Biochemist: The target is the MTTase N-terminal domain of tRNA-2-methylthio-N(6)-dimethylallyladenosine synthase from Chlorobium chlorochromatii: DAFYIHTFGCQMNQADSGIMTAILQNEGYVAASNEADAGIVLLNTCAVREHATERVGHLLQHLHGRKKRSKGRLLVGVTGCIPQYEREVLFKNYPVVDFLAGPDTYRSLPLLIKQVQQ

The starting nanobody, numbered sequentially like the target: EVQLVESGGGLVQPGGSLRLSCAASGFTFRNYVMAWFRQAPGKEREGVSGILANSPVTYYADSVKGRFTISSDNAKNTVYLQMNSLRPEDTAVYYCARTNGRIYLDLAPDGYDYWGKGTLVTVSS

A model of the two together, with the target as the first chain:
């Protein structure tokens, strides 16, 4: 299945997206050239500023529409160092989100994705 | 009512092993992330390991990887932490925790809503 990673924020997040890409590709997942072609979409973010949070929210609303049109076949995860108060808000306000994963758990992403898809 | 009860703590020599148990009640033991945290005197509570119950999805802090193994037994509503090759720096009160029904993999404690009272592990000569 194909995946796409939206990366928000600093060089640390870009490096983490590279690591997640390598982990997923090593397990046989294929990186999509654009988000519309991916059945697995990850948002890699540290919601440390108001503007980053707004862009994440707009993207999640877009993905919500995509997920409804695909009859729930789209899997959406949010990764990164999101502060506690934003984590609960994300789940509450954005039911499109299937899971959250912190930076120390990325090695588990392939199995997590497989488990959630079942 | 959700209850988590840890057991299995005690005094052990460096290099020894202990198996911690977390007996869970008050909920159906599936689709929750269960985790072990620990807190040494004067330190902040830190994540040790977690598991998405009834799945192979596990994660570990770097400091315990290769030495500790988390597992679950759905029939007994119990999560285990097998701790091998124990070191003095593993001395802490160990806590079992559960998320609020959302899949949230993290070593940080602030995503966990339910906590046990803890079990003391002392690794000392």
């Amino acid at each position: 299945d194909a995946f796409y990673i939206h990366t928000f924020g600093c060089q640390m997040n870009q490096a983490d997206s590279g690591i997640m890409t390598a982990i997923l590709q090593n397990e046989g997942y294929v990186a999509a050239s654009n988000e519309a072609d991916a059945g697995i979409v990850l948002l890699n973010t540290c919601a440390v500023r108001e503007h980053a949070t707004e862009r994440v929210g707009h993207l999640l609303q877009h993905l919500h529409g995509r997920k409804k049109r695909s009859k729930g076949r789209l899997l959406v995860g949010v990764t990164g160092c999101i502060p506690q108060y934003e984590r609960e808000v994300l789940f509450k306000n954005y039911p499109v989100v299937d899971f959250l994963a912190g930076p120390d758990t990325y090695r588990s992403l392939p199995l997590l994705i497989k488990q959630v898809q079942q | 009512e959700v209850q988590l009860v840890e057991s299995g703590g005690g005094l052990v020599q460096p290099g020894g092993s202990l198996r911690l148990s977390c007996a869970a009640s008050g909920f159906t033991f599936r689709n929750y992330v269960m985790a072990w945290f620990r807190q040494a005197p004067g330190k902040e509570r830190e994540g040790v390991s977690g598991i998405l119950a009834n799945s192979p999805v596990t994660y570990y802090a770097d400091s315990v990887k290769g030495r500790f193994t988390i597992s679950s037994d759905n029939a007994k509503n119990t999560v285990y932490l097998q701790m091998n090759s124990l070191r003095p720096e593993d001395t802490a009160v160990y806590y079992c925790a559960r998320t609020n029904g959302r899949i949230y993999l993290d070593l940080a404690p602030d995503g966990y809503d339910y906590w046990g009272k803890g079990t003391l592990v002392t690794v000392s000569s």

Structural biologist: Every structure and outcome here is a computed prediction, not a laboratory measurement.

Biochemist: Should we consider V57E/L105M a downgrade from the starting design?

Structural biologist: Yes, a large predicted downgrade. Originally, V57 in CDR2 rests against target L111, L112 and Q115, while L105 in CDR3 contacts target T105 and L112 and hydrogen-bonds, backbone to backbone, with L100 and G102. The variant has no reliable placement. A charge beside those leucines is plausibly costly, but either swap could be responsible.

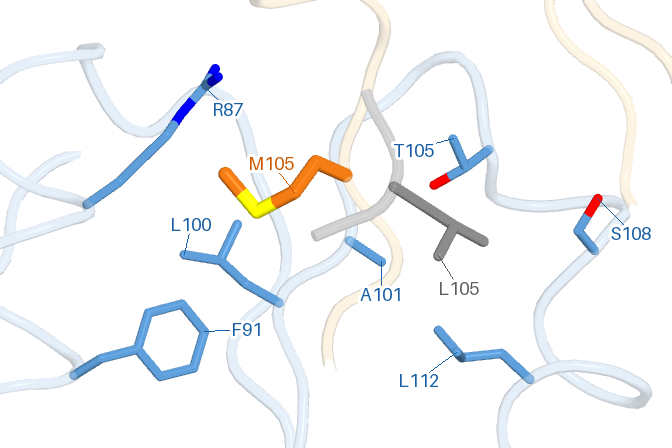
L105M, with the old side chain gray, the new one orange, and target residues including L100, T105 and L112 blue. In every panel, a dashed line is a polar contact in that particular model; the text counts only contacts that most of the models share.

Biochemist: Weaker or stronger with Y59L?

Structural biologist: Much weaker, as modelled. This CDR2 tyrosine lies against target T105, which leucine only grazes. CDR3 also loses packing against target L112 and D104, so the ring may help seat both loops.

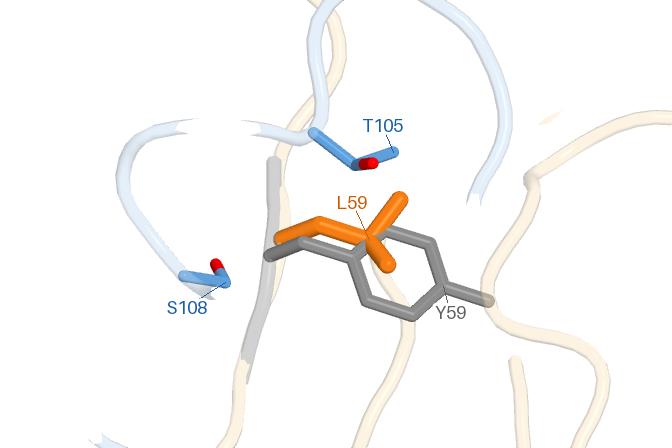
Y59L beside target T105 and S108.

Biochemist: Following L52Y/L105F, how does the binder compare with the incumbent, our best so far?

Structural biologist: It is predicted to bind far worse. The leucines, in CDR2 and CDR3, sit against target Q115 and T105/L112 respectively, and the variant cannot be placed confidently. One or both rings may be too bulky.

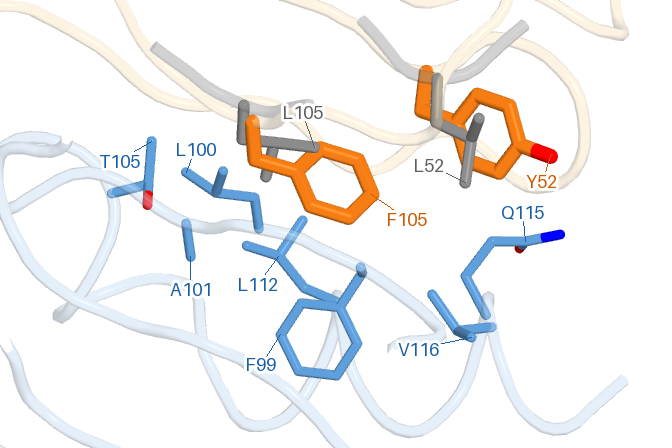
L105F and L52Y near target T105, L112 and Q115.

Biochemist: Before I order T58G/R102K, does it hurt binding?

Structural biologist: Yes, predicted binding suffers badly. In the incumbent, T58 in CDR2 makes a backbone hydrogen bond to target S108, and R102 in CDR3 leans on target F91. No dependable pose emerges afterwards. Glycine could loosen the loop, and lysine lacks arginine's flat stacking group.

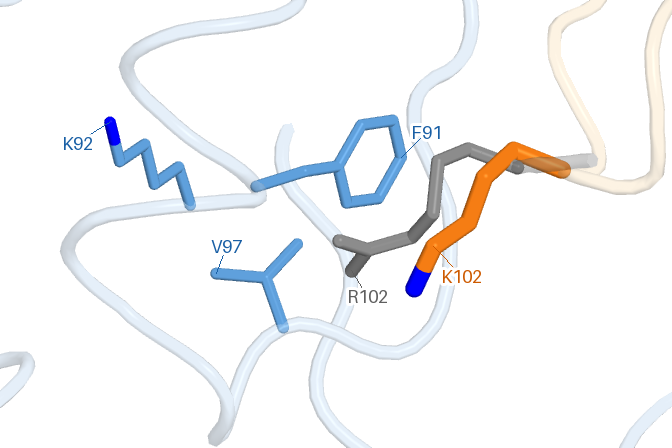
R102K near target F91, K92 and V97.

Biochemist: Tell me whether S55T/I103H affects binding.

Structural biologist: It seems to: predicted binding weakens. CDR2 position 55 still contacts target Q115. In CDR3, histidine keeps isoleucine's packing on target F99 and backbone bond to L100, adding V116 and a hydrogen bond to the D98 backbone. Binder D113 gains a bond to target Q84, but R102 leaves F91. Perhaps a polar ring suits this greasy spot poorly, though neither swap is isolated.

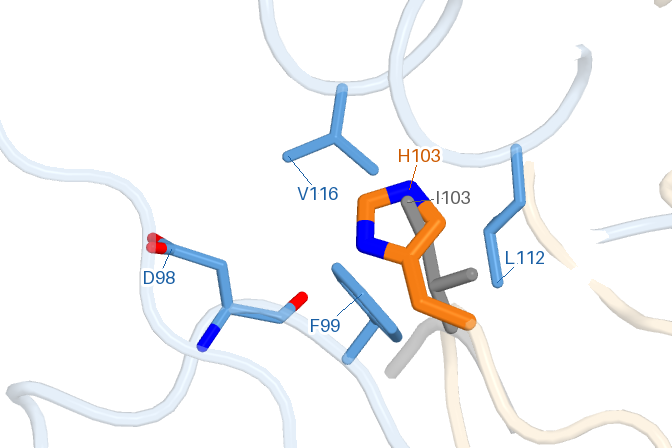
I103H among target D98, F99, L112 and V116.

Biochemist: Does Y59S/D106F weaken binding?

Structural biologist: Yes, greatly, in the prediction. Serine loses tyrosine's contact with target T105. In CDR3, phenylalanine trades a salt bridge with target R87 for packing against I82, R87 and L100 through G102. Despite further new packing, the backbone bonds to target S108 and G102 disappear, suggesting that the extra bulk or the missing tyrosine unseats the loops.

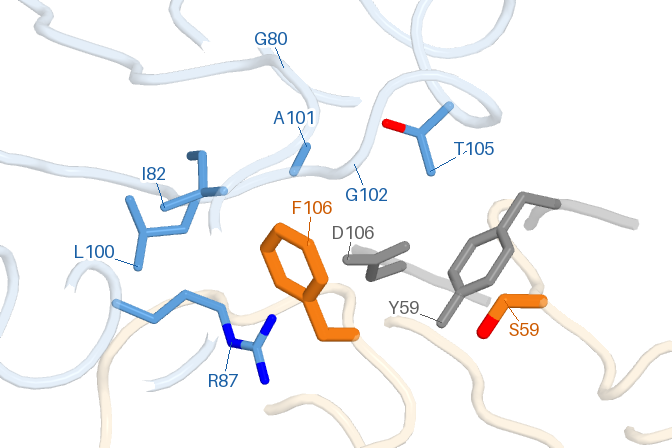
D106F and Y59S with target I82, R87, L100 and T105.

Biochemist: Is Y104V a downgrade from the incumbent?

Structural biologist: No, a predicted upgrade, and it becomes the incumbent. The CDR3 tyrosine hydrogen-bonds to target R87 and lies against R87 and L100. Valine gives up that bond and nestles against F91 and L100. A compact, nonpolar side chain apparently fits this hydrophobic patch better.

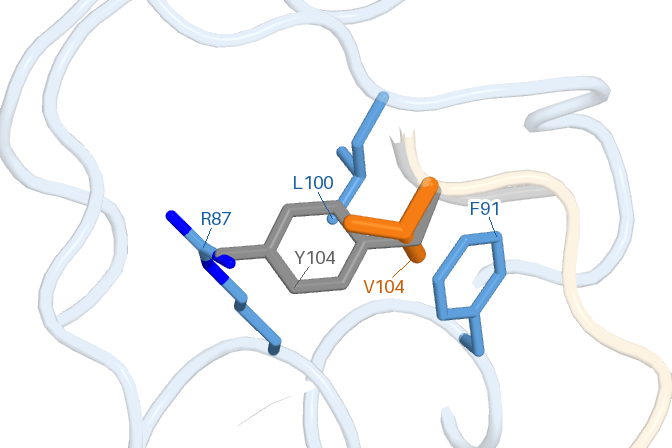
Y104V beside target R87, F91 and L100.

Biochemist: Weaker or stronger with M34T/G111A?

Structural biologist: Stronger, by prediction, so both swaps carry forward. Position 34 in CDR1 has no consistent target contact either way, and CDR3 position 111 goes from brushing target Q84 to brushing R87. Elsewhere, binder N54 gains a backbone hydrogen bond to target Q115, and D110 regains a salt bridge with R87. Alanine might stiffen the loop, but the credit cannot be divided.

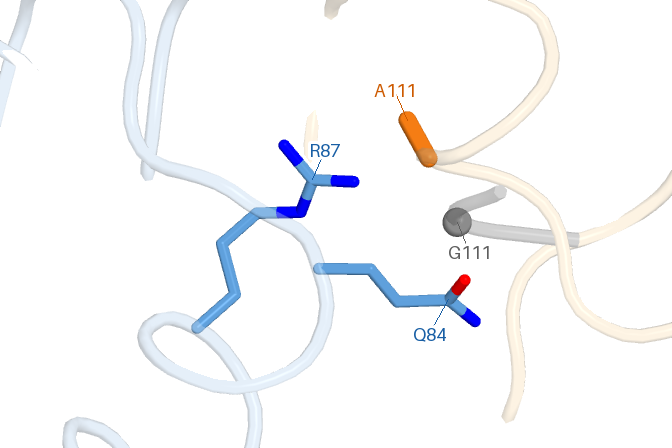
G111A near target Q84 and R87.

Biochemist: Following T99I, how does the binder compare?

Structural biologist: It is expected to bind worse than the incumbent. Neither residue at this CDR3 position steadily touches the target, yet binder N54 loses its bond to Q115. The effect is presumably indirect.

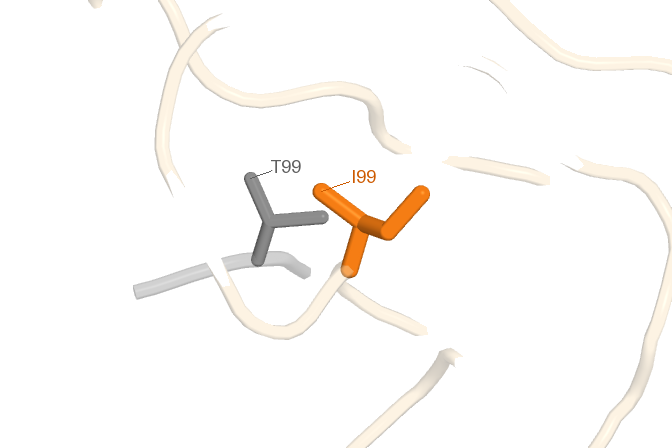
T99I, with no target residue close enough to draw.

Biochemist: Before S55G/Y59A goes on the order sheet, does it hurt binding?

Structural biologist: Yes, modelled binding drops sharply. Glycine keeps little of serine's contact with target Q115. Alanine still meets target T105, but offers much less surface than tyrosine. Binder I103 reaching target V116 evidently doesn't make up for trimming CDR2.

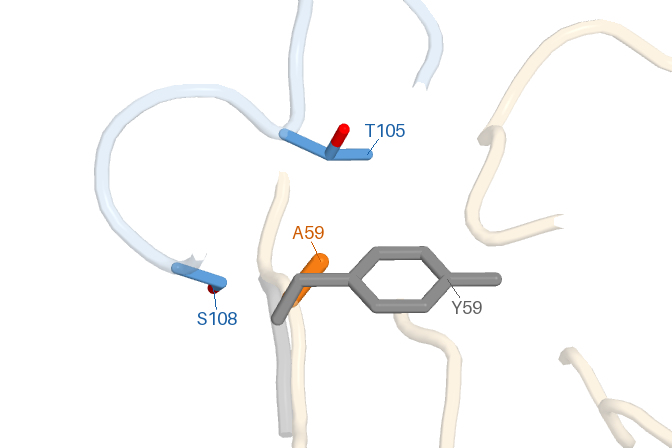
Y59A beside target T105 and S108.

Biochemist: Tell me whether T99I/D106S affects binding.

Structural biologist: It seems to: predicted binding improves, making this the incumbent. I99 still makes no steady contact. By now binder D106 only skims target R87, G102 and T105, and serine skims just T105. Binder L105 gains packing on target A101, although it loses a backbone bond to T105 and N54 loses its bond to Q115. Since T99I alone does worse, D106S appears to drive the gain, at least alongside I99, perhaps by removing a poorly paired charge.

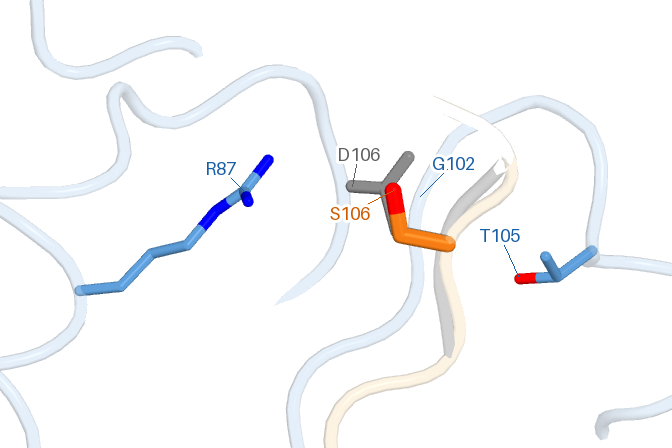
D106S near target R87, G102 and T105.

Biochemist: Does P56F/L107Q weaken binding?

Structural biologist: Yes, the predicted loss is large. P56 in CDR2 lightly touches target L111 and Q115, and L107 in CDR3 rests on target D104. The variant's placement is uncertain. Losing either proline's rigidity or leucine's packing could explain it.

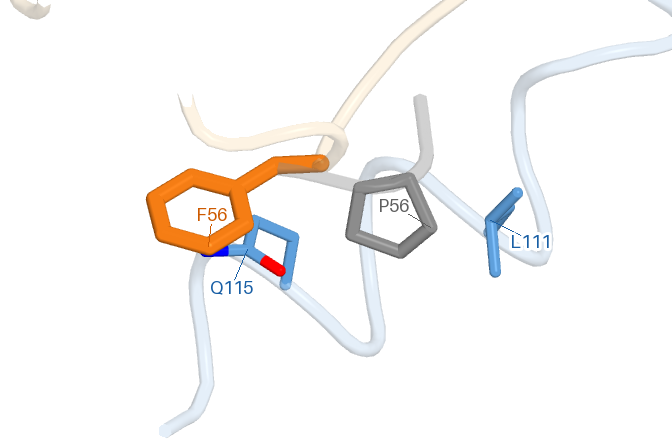
P56F, laid onto the earlier design's pose, near target L111 and Q115.

Biochemist: Should Y59N/L105P count as a downgrade?

Structural biologist: Yes, a severe one in the model. Asparagine lets go of target T105. Proline loses leucine's backbone bonds to target L100 and G102 and nearly all its packing. The binder shifts, breaking its bond to S108 and a salt bridge between its R102 and target E88. Proline has no backbone NH to donate, which probably disrupts the pairing, though losing tyrosine may also matter.

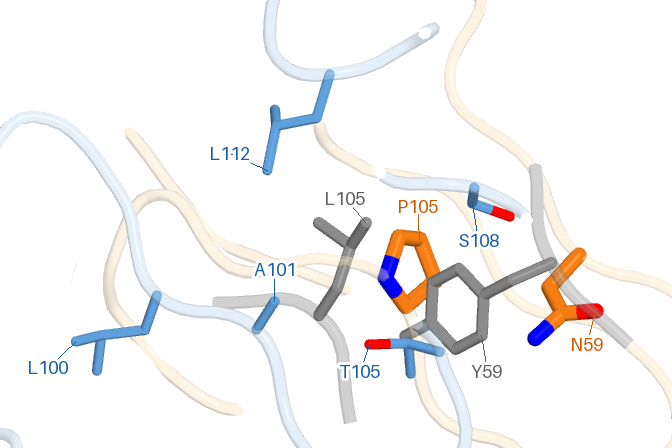
L105P and Y59N with target L100, T105, S108 and L112.

Biochemist: Weaker or stronger with Y112H?

Structural biologist: Far weaker, the prediction says. This CDR3 tyrosine only brushes target Q84, and histidine makes no lasting contact. Yet binder R102 loses both target E88 and F91, so the tyrosine may support the loop's shape.

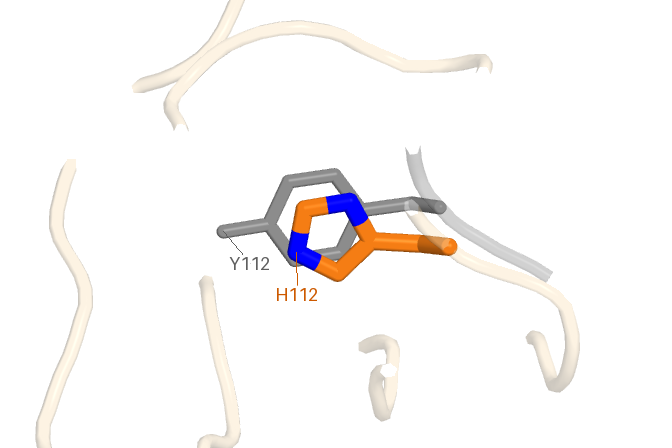
Y112H, with no target residue near enough to show.

Biochemist: How does I103P/D110E compare with the incumbent?

Structural biologist: Its computed binding is worse. Proline retains the contact with target F99 and the backbone bond to L100. At CDR3 position 110, light contact with target Q84 and R87 shrinks to Q84 alone. Binder R102 exchanges its E88 salt bridge for a bond to the target's V97 backbone, and L105 leaves A101. Either swap might distort the loop.

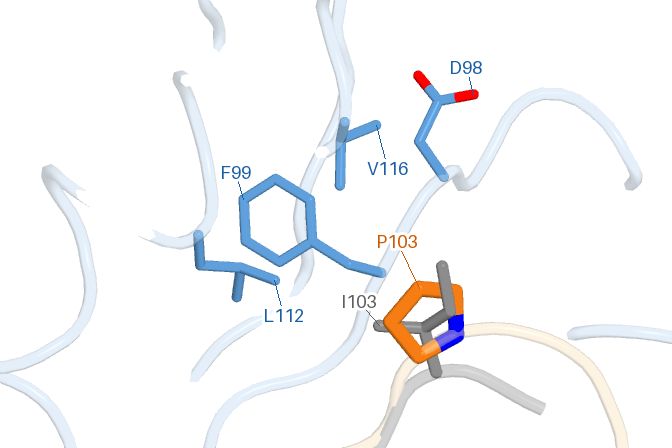
I103P among target D98, F99, L112 and V116.

Biochemist: Before I order R102V/A111Y, does it hurt binding?

Structural biologist: Yes, predicted binding suffers heavily. Valine still touches target F91 but cannot form arginine's salt bridge with E88. Where alanine just grazes target R87, tyrosine contacts Q84 and makes hydrogen bonds involving I82 and R87. The lost charge pair may outweigh those gains, or the ring may crowd CDR3.

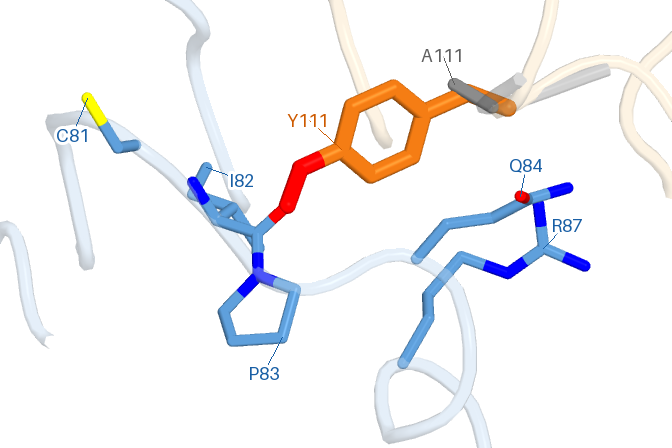
A111Y beside target I82, Q84 and R87.

Biochemist: Tell me whether F29S/N100D affects binding.

Structural biologist: It seems to: modelled binding improves, and both swaps are kept. Neither position, in CDR1 and CDR3 respectively, holds a target contact before or after. However, binder N54 recovers its bond to target Q115, I103 reaches V116, and D110 pairs backbones with Q84. The loops may settle better, but the contacts don't show why.

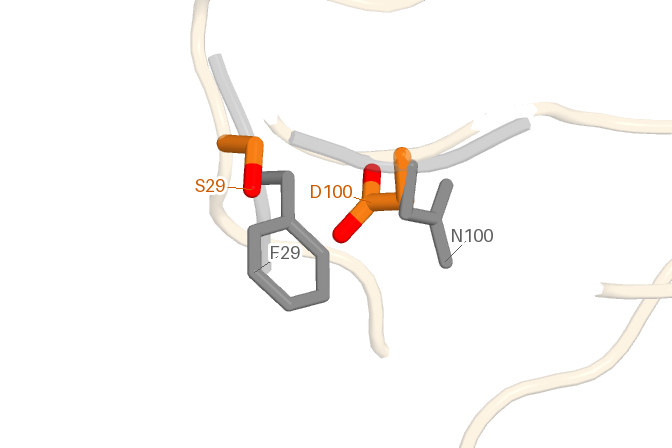
F29S and N100D, with no target residue within drawing range.

Biochemist: Which design is best overall?

Structural biologist: That one, carrying F29S/M34T/T99I/N100D/Y104V/D106S/G111A. It is predicted to bind far better than the start, with a confidently modelled interface: EVQLVESGGGLVQPGGSLRLSCAASGFTSRNYVTAWFRQAPGKEREGVSGILANSPVTYYADSVKGRFTISSDNAKNTVYLQMNSLRPEDTAVYYCARIDGRIVLSLAPDAYDYWGKGTLVTVSS

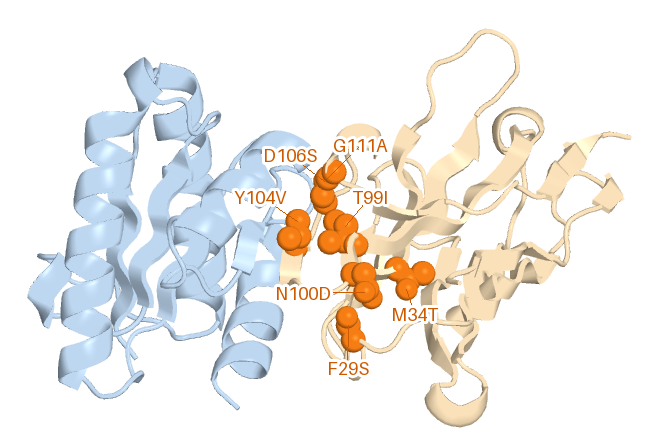
The final complex, with the target pale blue, the binder pale orange and side chains that differ from the start as orange spheres.

Biochemist: So what does this target want from a binder?

Structural biologist: The predictions favor a CDR3 that pairs its backbone with target L100 and G102, using modest hydrophobic side chains: I103 against target F99 and V116, V104 against R87, F91 and L100, and L105 against A101, T105 and L112. Around that core, they favor binder R102 on target F91, L107 on D104, serine at binder position 106, and D110, A111 and D113 making polar contacts with target Q84 and R87.

In CDR2, they favor nonpolar V57 against the target helix bearing L111 and L112, backbone bonds to S108 and Q115, and tyrosine 59 against T105. Every step replacing that tyrosine fares far worse, as does changing binder Y112 to histidine.

They lean against charge at binder position 57, proline at 103 or 105, and aromatic bulk at 105, 106 or 111, though those warnings all come from paired swaps. Extra contacts alone don't ensure better predicted binding, and residues that hardly touch the target can still matter.